# An antibody Fv against a bacterial ester cyclase

The target was a bacterial ester cyclase, or possibly one domain of it.

Target sequence: MMSSSRNAEIVRDYHERVWVLDDLTAIDEHWSPSASVAVTGFDSSTLDAIRADAERYRGAFIDVDAQILDIIAEGDKVALHWRTSGRHVGPYGSVGATGRVITMEGMDIFRLADGLIVDCQSLWDGLSVYEQLGVLQYPE

Starting Fv: VH: QVQLQQWGAGLLKPSETLSLTCAVYGGSIDDSLWSWIRQPPGKGLEWIGEILQGGLTTYNPSLKSRVTMSVDTSKNQFSLKVSSVTAADTAVYFCARAKGSMFAMDVWGKGTTVTVSS VL: QSVLTQPPSASGTPGQRVSISCSGSSSNGKIVFVWWYQQLPGTAPKLLIFNKNNWPSGVPDRFSGSKSGTSASLAISGLRSEDEADYYCAAVFIGSPDTVFGTGTKVTVL

Computed backbone of the complex, before any changes:
Amino acid sequence: MMSSSRNAEIVRDYHERVWVLDDLTAIDEHWSPSASVAVTGFDSSTLDAIRADAERYRGAFIDVDAQILDIIAEGDKVALHWRTSGRHVGPYGSVGATGRVITMEGMDIFRLADGLIVDCQSLWDGLSVYEQLGVLQYPE
Amino acid sequence: QVQLQQWGAGLLKPSETLSLTCAVYGGSIDDSLWSWIRQPPGKGLEWIGEILQGGLTTYNPSLKSRVTMSVDTSKNQFSLKVSSVTAADTAVYFCARAKGSMFAMDVWGKGTTVTVSS
Amino acid sequence: QSVLTQPPSASGTPGQRVSISCSGSSSNGKIVFVWWYQQLPGTAPKLLIFNKNNWPSGVPDRFSGSKSGTSASLAISGLRSEDEADYYCAAVFIGSPDTVFGTGTKVTVL
């Protein structure tokens, strides 16, 4: 069994390379080819969809500051608490560039086998992003 | 190494339009974000506005009704216009590049003193 | 309008540590990005800034910055006579496209 400390370092390297260094080759290096990603409330995605989402995020935001707030490893799982900030300069869904800076925060649970990520469940606050972009009105 | 050279009329009468130009040397204007900042005599710095990627402009809300910024890619220059000036617009005006780590304003012009007669 | 308040002045003797606060309010929201500028008399401001994640090289290690919530701080360790200048924070708050400069602090070396 690969140590939990080793699994945590794999997830940290993946996160830093993709989100801090804009190095999408880390997806192919750290993920199993058959891995899946689920965002709560959406269908599971393939690696191609993961890559496309990272590219869309980078097209929408500059000044990206991606931080690991906490990382916890137990058995074959790694929980990651992250925060990412950026300036909105391109399309984000149907929202055209606003120039506003945003901060989004979320949590991922990764499962690893043989040093590769085989599964990820992701949860993050998408409504807060739209509120920060000035396009969301809460019902009251 | 990017350098900025700025110019424009330094003495204006009330109600005239202030017009300043900043030329970019040692880099392409398409590679960065561009800002104007002013400093009234003996006072602090005030951000005027910024030209972002894709030509998006953002302006200080207190000035935005009177301010226009533009880019001339063929001349590698960007400019500022402030309409309907008053004595309150008397200041040193700086152009600046925002690039590098964290998109800080890391290169500044030397400033242009603008005086609006009372 | 967003405001960042700095003390008008700060002073120390050579070798001392001087801290400059840069205070926002809850109505501004949280600071997302912060920078510090040094301005010598009669010159344009110079970027002095630190960010925890992306430190520019070439800034002396006796300058350090921090942020927390709606506020930021600059510390100058080992104060030297050449540090006598005006210092401005600048920030962008969450959800805003605007850069806000602080009110400025004159640092005097005694």

The site comprised strand residues, including Ser85, Arg87 and Gly99 to Thr103, loop residues such as Ile62, Asp63 and Val89, and the helical Gln132. Numbering is sequential along each chain and follows no antibody scheme. All structures and outcomes here were predicted by a model, and remain plausible but untested.

## Step 1: heavy-chain L33R and F103I

Heavy-chain L33R and F103I together scored above the start and became the running best. In CDR-H1, Leu33 had only grazed target Ile62. Arg33 rested against it and formed a salt bridge with target Asp63, but also approached the positive target Arg87, which lost its salt bridge to heavy-chain Glu50. In CDR-H3, Ile103 kept phenylalanine's packing and backbone hydrogen bond to Asp63, while light-chain Phe33 gained contact with target Ser85. The new charge pair may have outweighed the repulsion, though neither edit was tested alone.

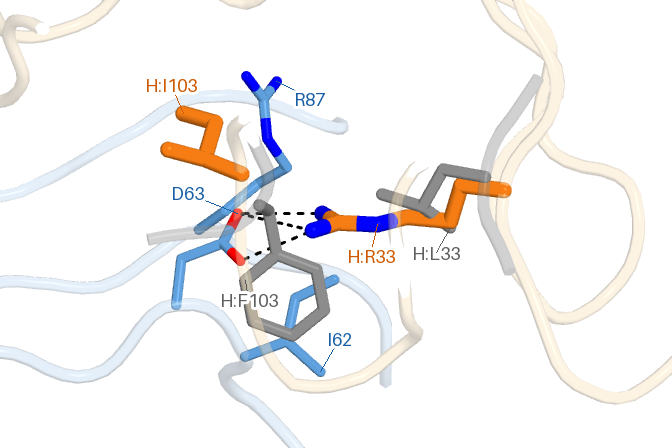
Heavy-chain L33R and F103I, with old side chains gray, new ones orange, and target Ile62, Asp63 and Arg87 blue. Dashes in these pictures mark polar contacts in a single prediction; the discussion ignores those that don't recur across predictions.

## Step 2: heavy-chain G100R

Predicted affinity was higher with heavy-chain G100R, which was carried forward. The CDR-H3 glycine had brushed target Ile62, and arginine also lightly reached Asp63. Attraction to that carboxylate might explain the gain, but no salt bridge appeared.

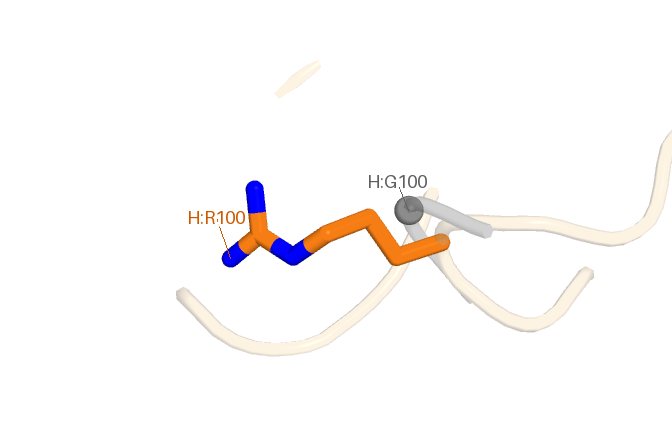
Heavy-chain G100R, with no target residue close enough to be drawn.

## Step 3: heavy-chain M102N

Heavy-chain M102N scored about level with the running best and was not kept. Met102 in CDR-H3 had made marginal contact with target Asp63, whereas Asn102 formed a backbone hydrogen bond to it, without evident benefit.

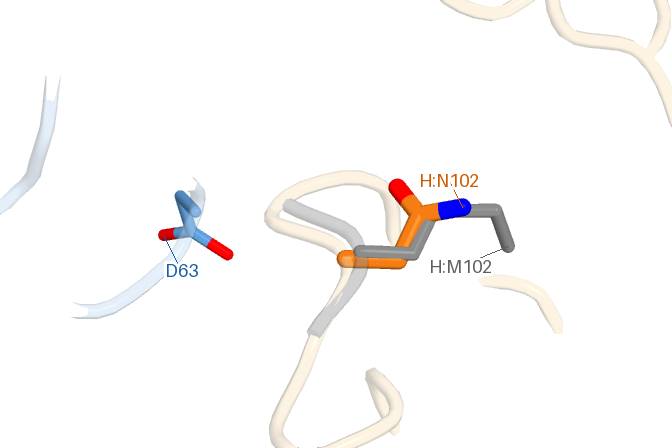
Heavy-chain M102N beside target Asp63.

## Step 4: heavy-chain L56M and light-chain F93R

Combining heavy-chain L56M with light-chain F93R was far inferior by the score. Leu56 in CDR-H2 had skimmed target His88 and Ala97 to Gly99, and Phe93 in CDR-L3 had scarcely met target Val101. The variant could not be placed reliably, and those faint contacts did not explain the loss.

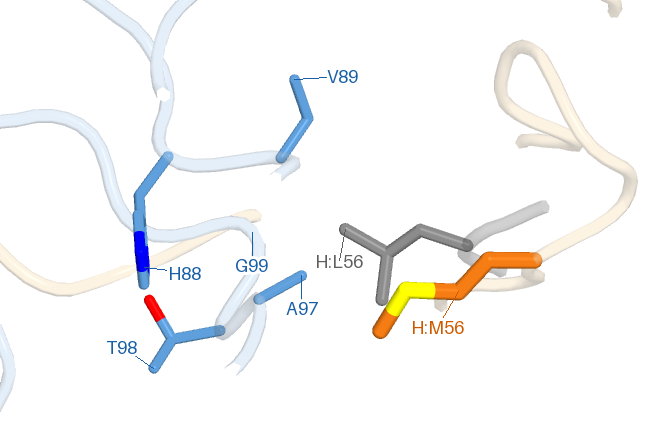
Heavy-chain L56M laid onto the earlier design's pose, near target His88, Val89 and Ala97 to Gly99.

## Step 5: heavy-chain M102K

With heavy-chain M102K, predicted affinity was essentially unchanged, so methionine stayed. Lys102 made a backbone hydrogen bond to target Asp63, and heavy-chain Leu56 settled against target Val89. Since neutral asparagine had fared similarly, charge seemed to matter little here.

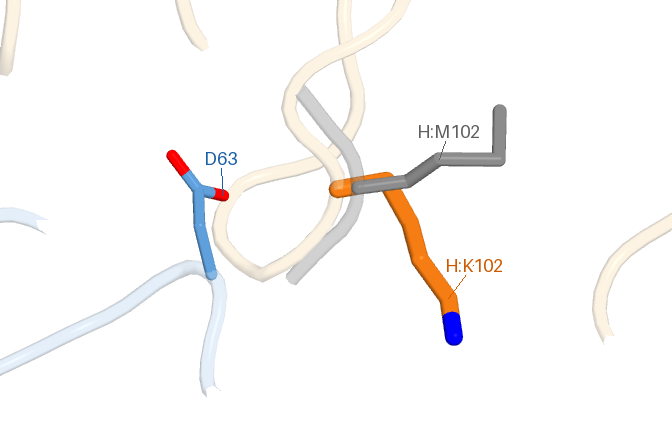
Heavy-chain M102K beside target Asp63.

## Step 6: heavy-chain G54Y and light-chain V32I

Heavy-chain G54Y with light-chain V32I scored below the running best. Position 54 in CDR-H2 had no lasting target contact before or after. In CDR-L1, Ile32 kept valine's contact with target Val101 and added Thr103. Light-chain Ile94 also reached Thr103, and heavy-chain Gln53 hydrogen-bonded to the backbone of target Val89. These added contacts left the decline unexplained.

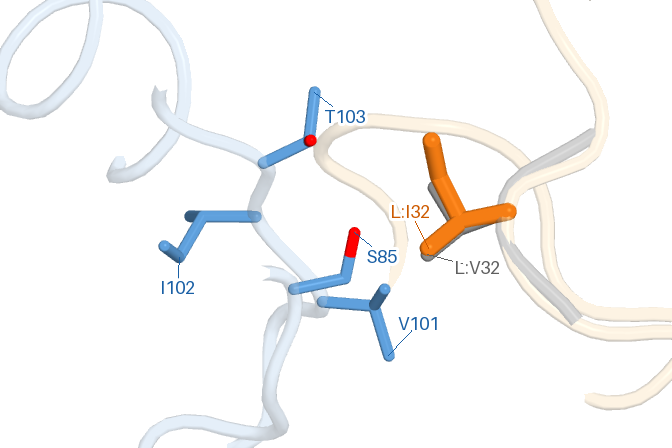
Light-chain V32I near target Ser85 and Val101 to Thr103.

## Step 7: light-chain G95N

Light-chain G95N was expected to hurt binding greatly. The backbone of Gly95 in CDR-L3 had hydrogen-bonded to target Arg100 and Val101. Asparagine kept the Val101 bond and met target Gln132, but lost the Arg100 bond. Heavy-chain Glu50 regained its salt bridge with target Arg87, and light-chain Ile94 reached target Ile102, without making up the loss. A side chain may have disturbed a backbone shape that glycine adopts easily.

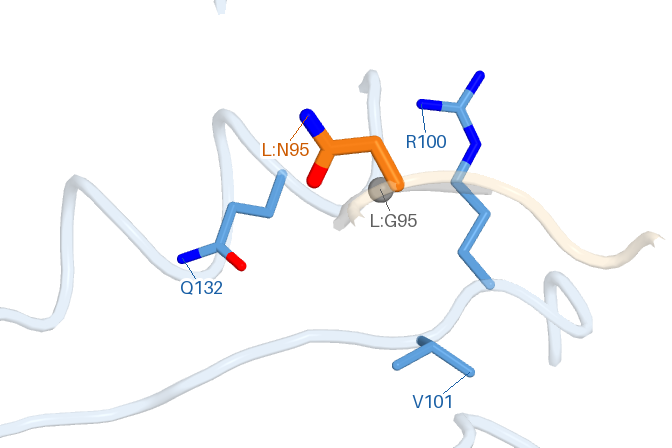
Light-chain G95N with target Arg100, Val101 and Gln132.

## Step 8: light-chain F33M

Predicted affinity was much lower after light-chain F33M. Phe33 in CDR-L1 had lain across target Asp63, Ser85 and Val101, and the variant gave no dependable complex. A flexible thioether chain probably could not replace a flat ring spanning that surface.

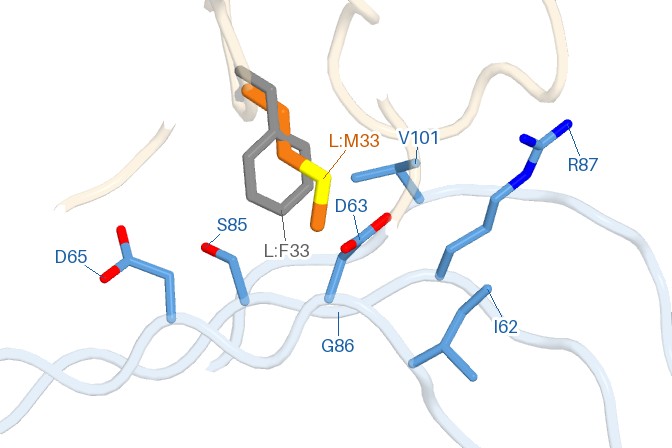
Light-chain F33M among target residues including Asp63, Ser85 and Val101.

## Step 9: light-chain V32Y

Light-chain V32Y scored far below the running best. Valine had rested on target Val101; tyrosine also reached target Asp65 and Ser85 and hydrogen-bonded to the Asp63 backbone. Heavy-chain Leu56 gained packing against target Val89 and Ala97. However, light-chain Phe33 lost its contacts with Asp63 and Ser85, and heavy-chain Ile103 lost its bond to Asp63. The bulky ring apparently displaced more valuable interactions.

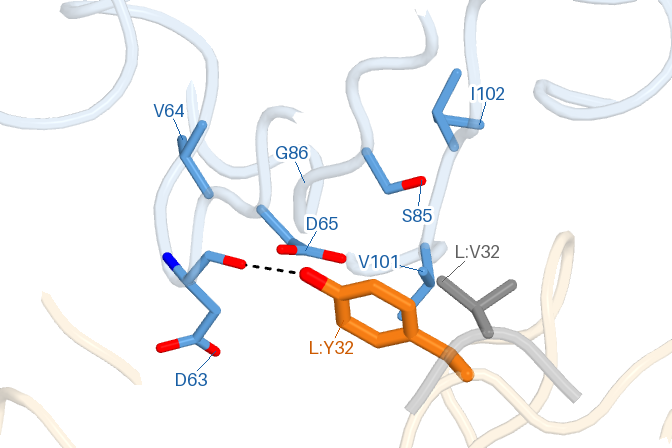
Light-chain V32Y among target residues including Asp63, Asp65, Ser85 and Val101.

## Step 10: light-chain F33D

By the score, light-chain F33D was greatly inferior. The ring covering target Asp63, Ser85 and Val101 was removed, and no reliable binding arrangement emerged. As with methionine, lost aromatic packing was a likely cause, perhaps compounded by repulsion from Asp63.

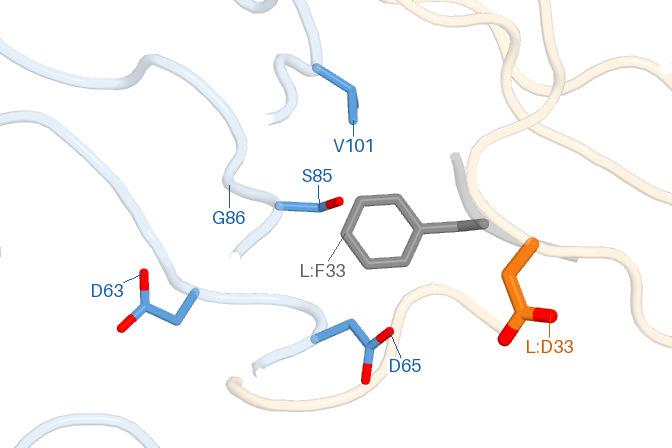
Light-chain F33D near target Asp63, Asp65, Ser85 and Val101.

## Step 11: light-chain V32N and W55R

Together, light-chain V32N and W55R sharply lowered predicted affinity. Val32 had contacted target Val101, whereas Trp55 in CDR-L2 had no persistent target partner, and the variant's placement was uncertain. A polar amide may have suited Val101 poorly, or losing tryptophan may have unsettled the Fv.

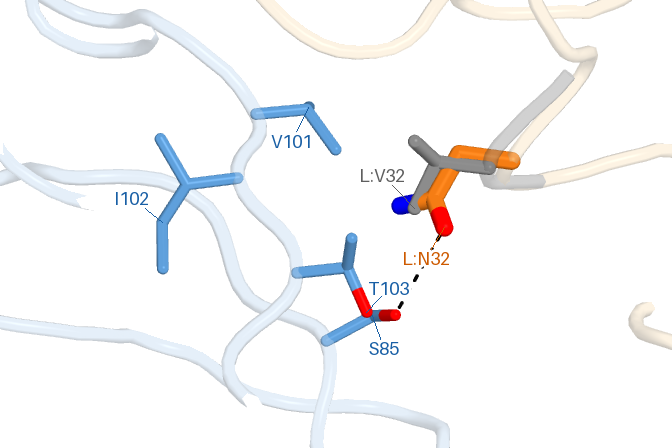
Light-chain V32N near target Ser85 and Val101 to Thr103.

## Step 12: heavy-chain M102L and light-chain I94Y

The pairing of heavy-chain M102L and light-chain I94Y was expected to hurt badly. Met102 had grazed target Asp63 and Ile94 had leaned on target Gln132, but the new contacts could not be assigned with confidence. Earlier tolerance at position 102 cast suspicion on the larger tyrosine, although its effect was never isolated.

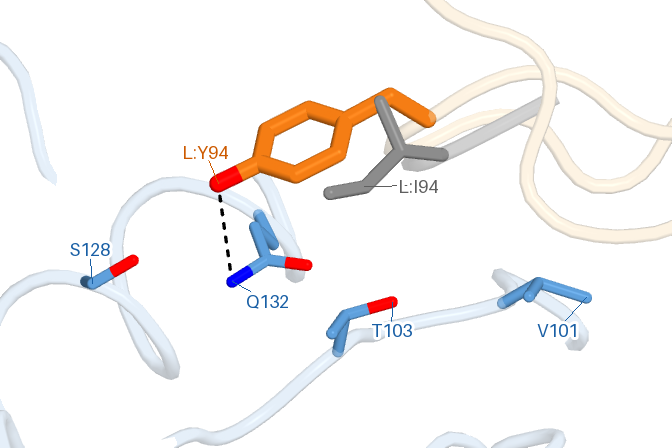
Light-chain I94Y with target Val101, Thr103, Ser128 and Gln132.

## Step 13: light-chain S96G

Light-chain S96G scored below the running best. This CDR-L3 position kept its main-chain hydrogen bond with target Val101, but neighbouring light-chain Pro97 lost its packing against target Gly99. Glycine's flexibility may have loosened the loop.

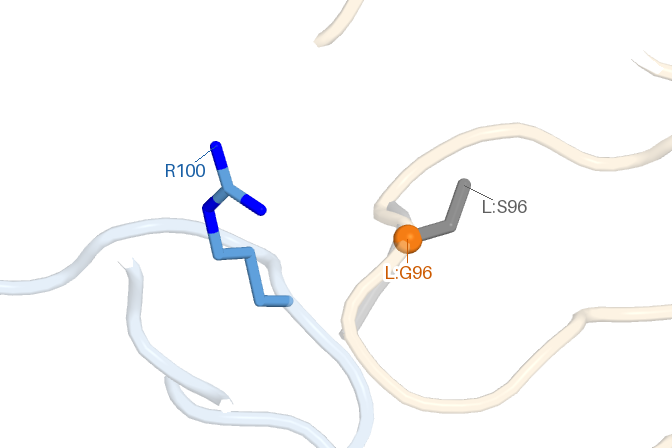
Light-chain S96G beside target Arg100.

## Step 14: light-chain G95Q

Predicted affinity was lower with light-chain G95Q. Like asparagine, glutamine kept the bond to target Val101 and touched Gln132 but gave up the bond to Arg100, while light-chain Ile94 reached target Ile102. The penalty was smaller, yet again suggested a backbone geometry best served by glycine.

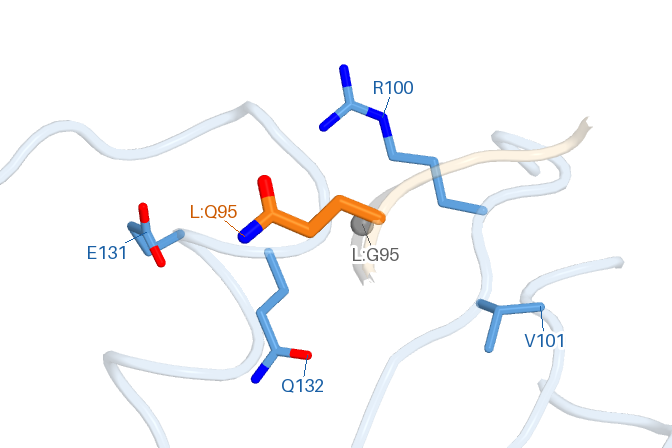
Light-chain G95Q with target Arg100, Val101, Glu131 and Gln132.

## Step 15: heavy-chain T58L

Heavy-chain T58L was superior by the score and was kept. Thr58 in CDR-H2 had lacked a stable target contact, whereas leucine just reached target Arg87 and Gly99. Extra nonpolar cover at the rim may have helped, though such light contact was thin evidence.

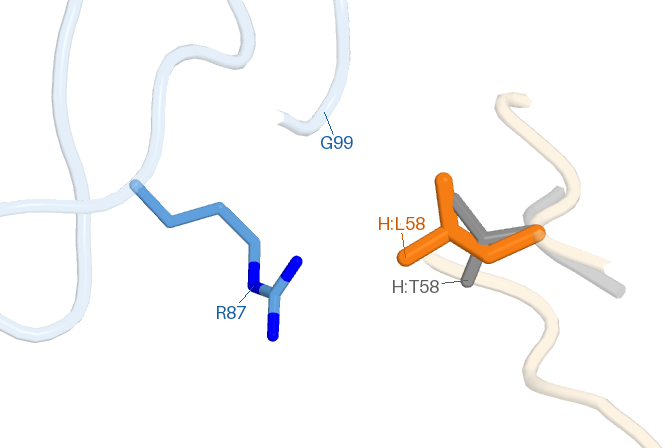
Heavy-chain T58L near target Arg87 and Gly99.

## The design with heavy-chain L33R, T58L, G100R and F103I

The overall best carried these edits and an unchanged light chain. It scored far above the start, and its interface was predicted with confidence.

Final Fv: VH: QVQLQQWGAGLLKPSETLSLTCAVYGGSIDDSRWSWIRQPPGKGLEWIGEILQGGLTLYNPSLKSRVTMSVDTSKNQFSLKVSSVTAADTAVYFCARAKRSMIAMDVWGKGTTVTVSS VL: QSVLTQPPSASGTPGQRVSISCSGSSSNGKIVFVWWYQQLPGTAPKLLIFNKNNWPSGVPDRFSGSKSGTSASLAISGLRSEDEADYYCAAVFIGSPDTVFGTGTKVTVL

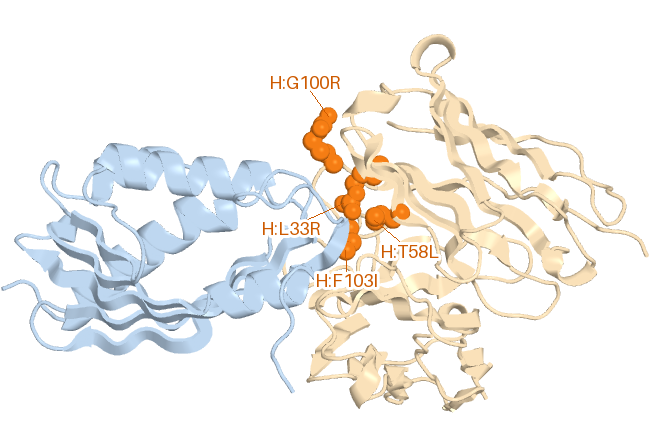
The whole final complex, with the target pale blue, the binder pale orange and side chains that differ from the start as orange spheres.

## What the predictions favored

Around target Val101, the predictions favored a close light-chain fit: compact valine at 32, aromatic phenylalanine at 33, and Gly95, Ser96 and Pro97 offering backbone hydrogen bonds to target Arg100, Val101 and Arg87. Aliphatic light-chain Val92 and Ile94 completed the packing against target Val101 and Gln132.

Near target Asp63, they favored heavy-chain Arg100 and the combination of Arg33 with Ile103. Heavy-chain position 102 accepted methionine, asparagine or lysine, and leucine was preferred to threonine at 58.

The light-chain edits to avoid were replacing the ring at 33, putting a bulky ring at 32, adding a side chain at 95 and removing the one at 96. New contacts gained at the expense of this light-chain fit went with lower predicted affinity.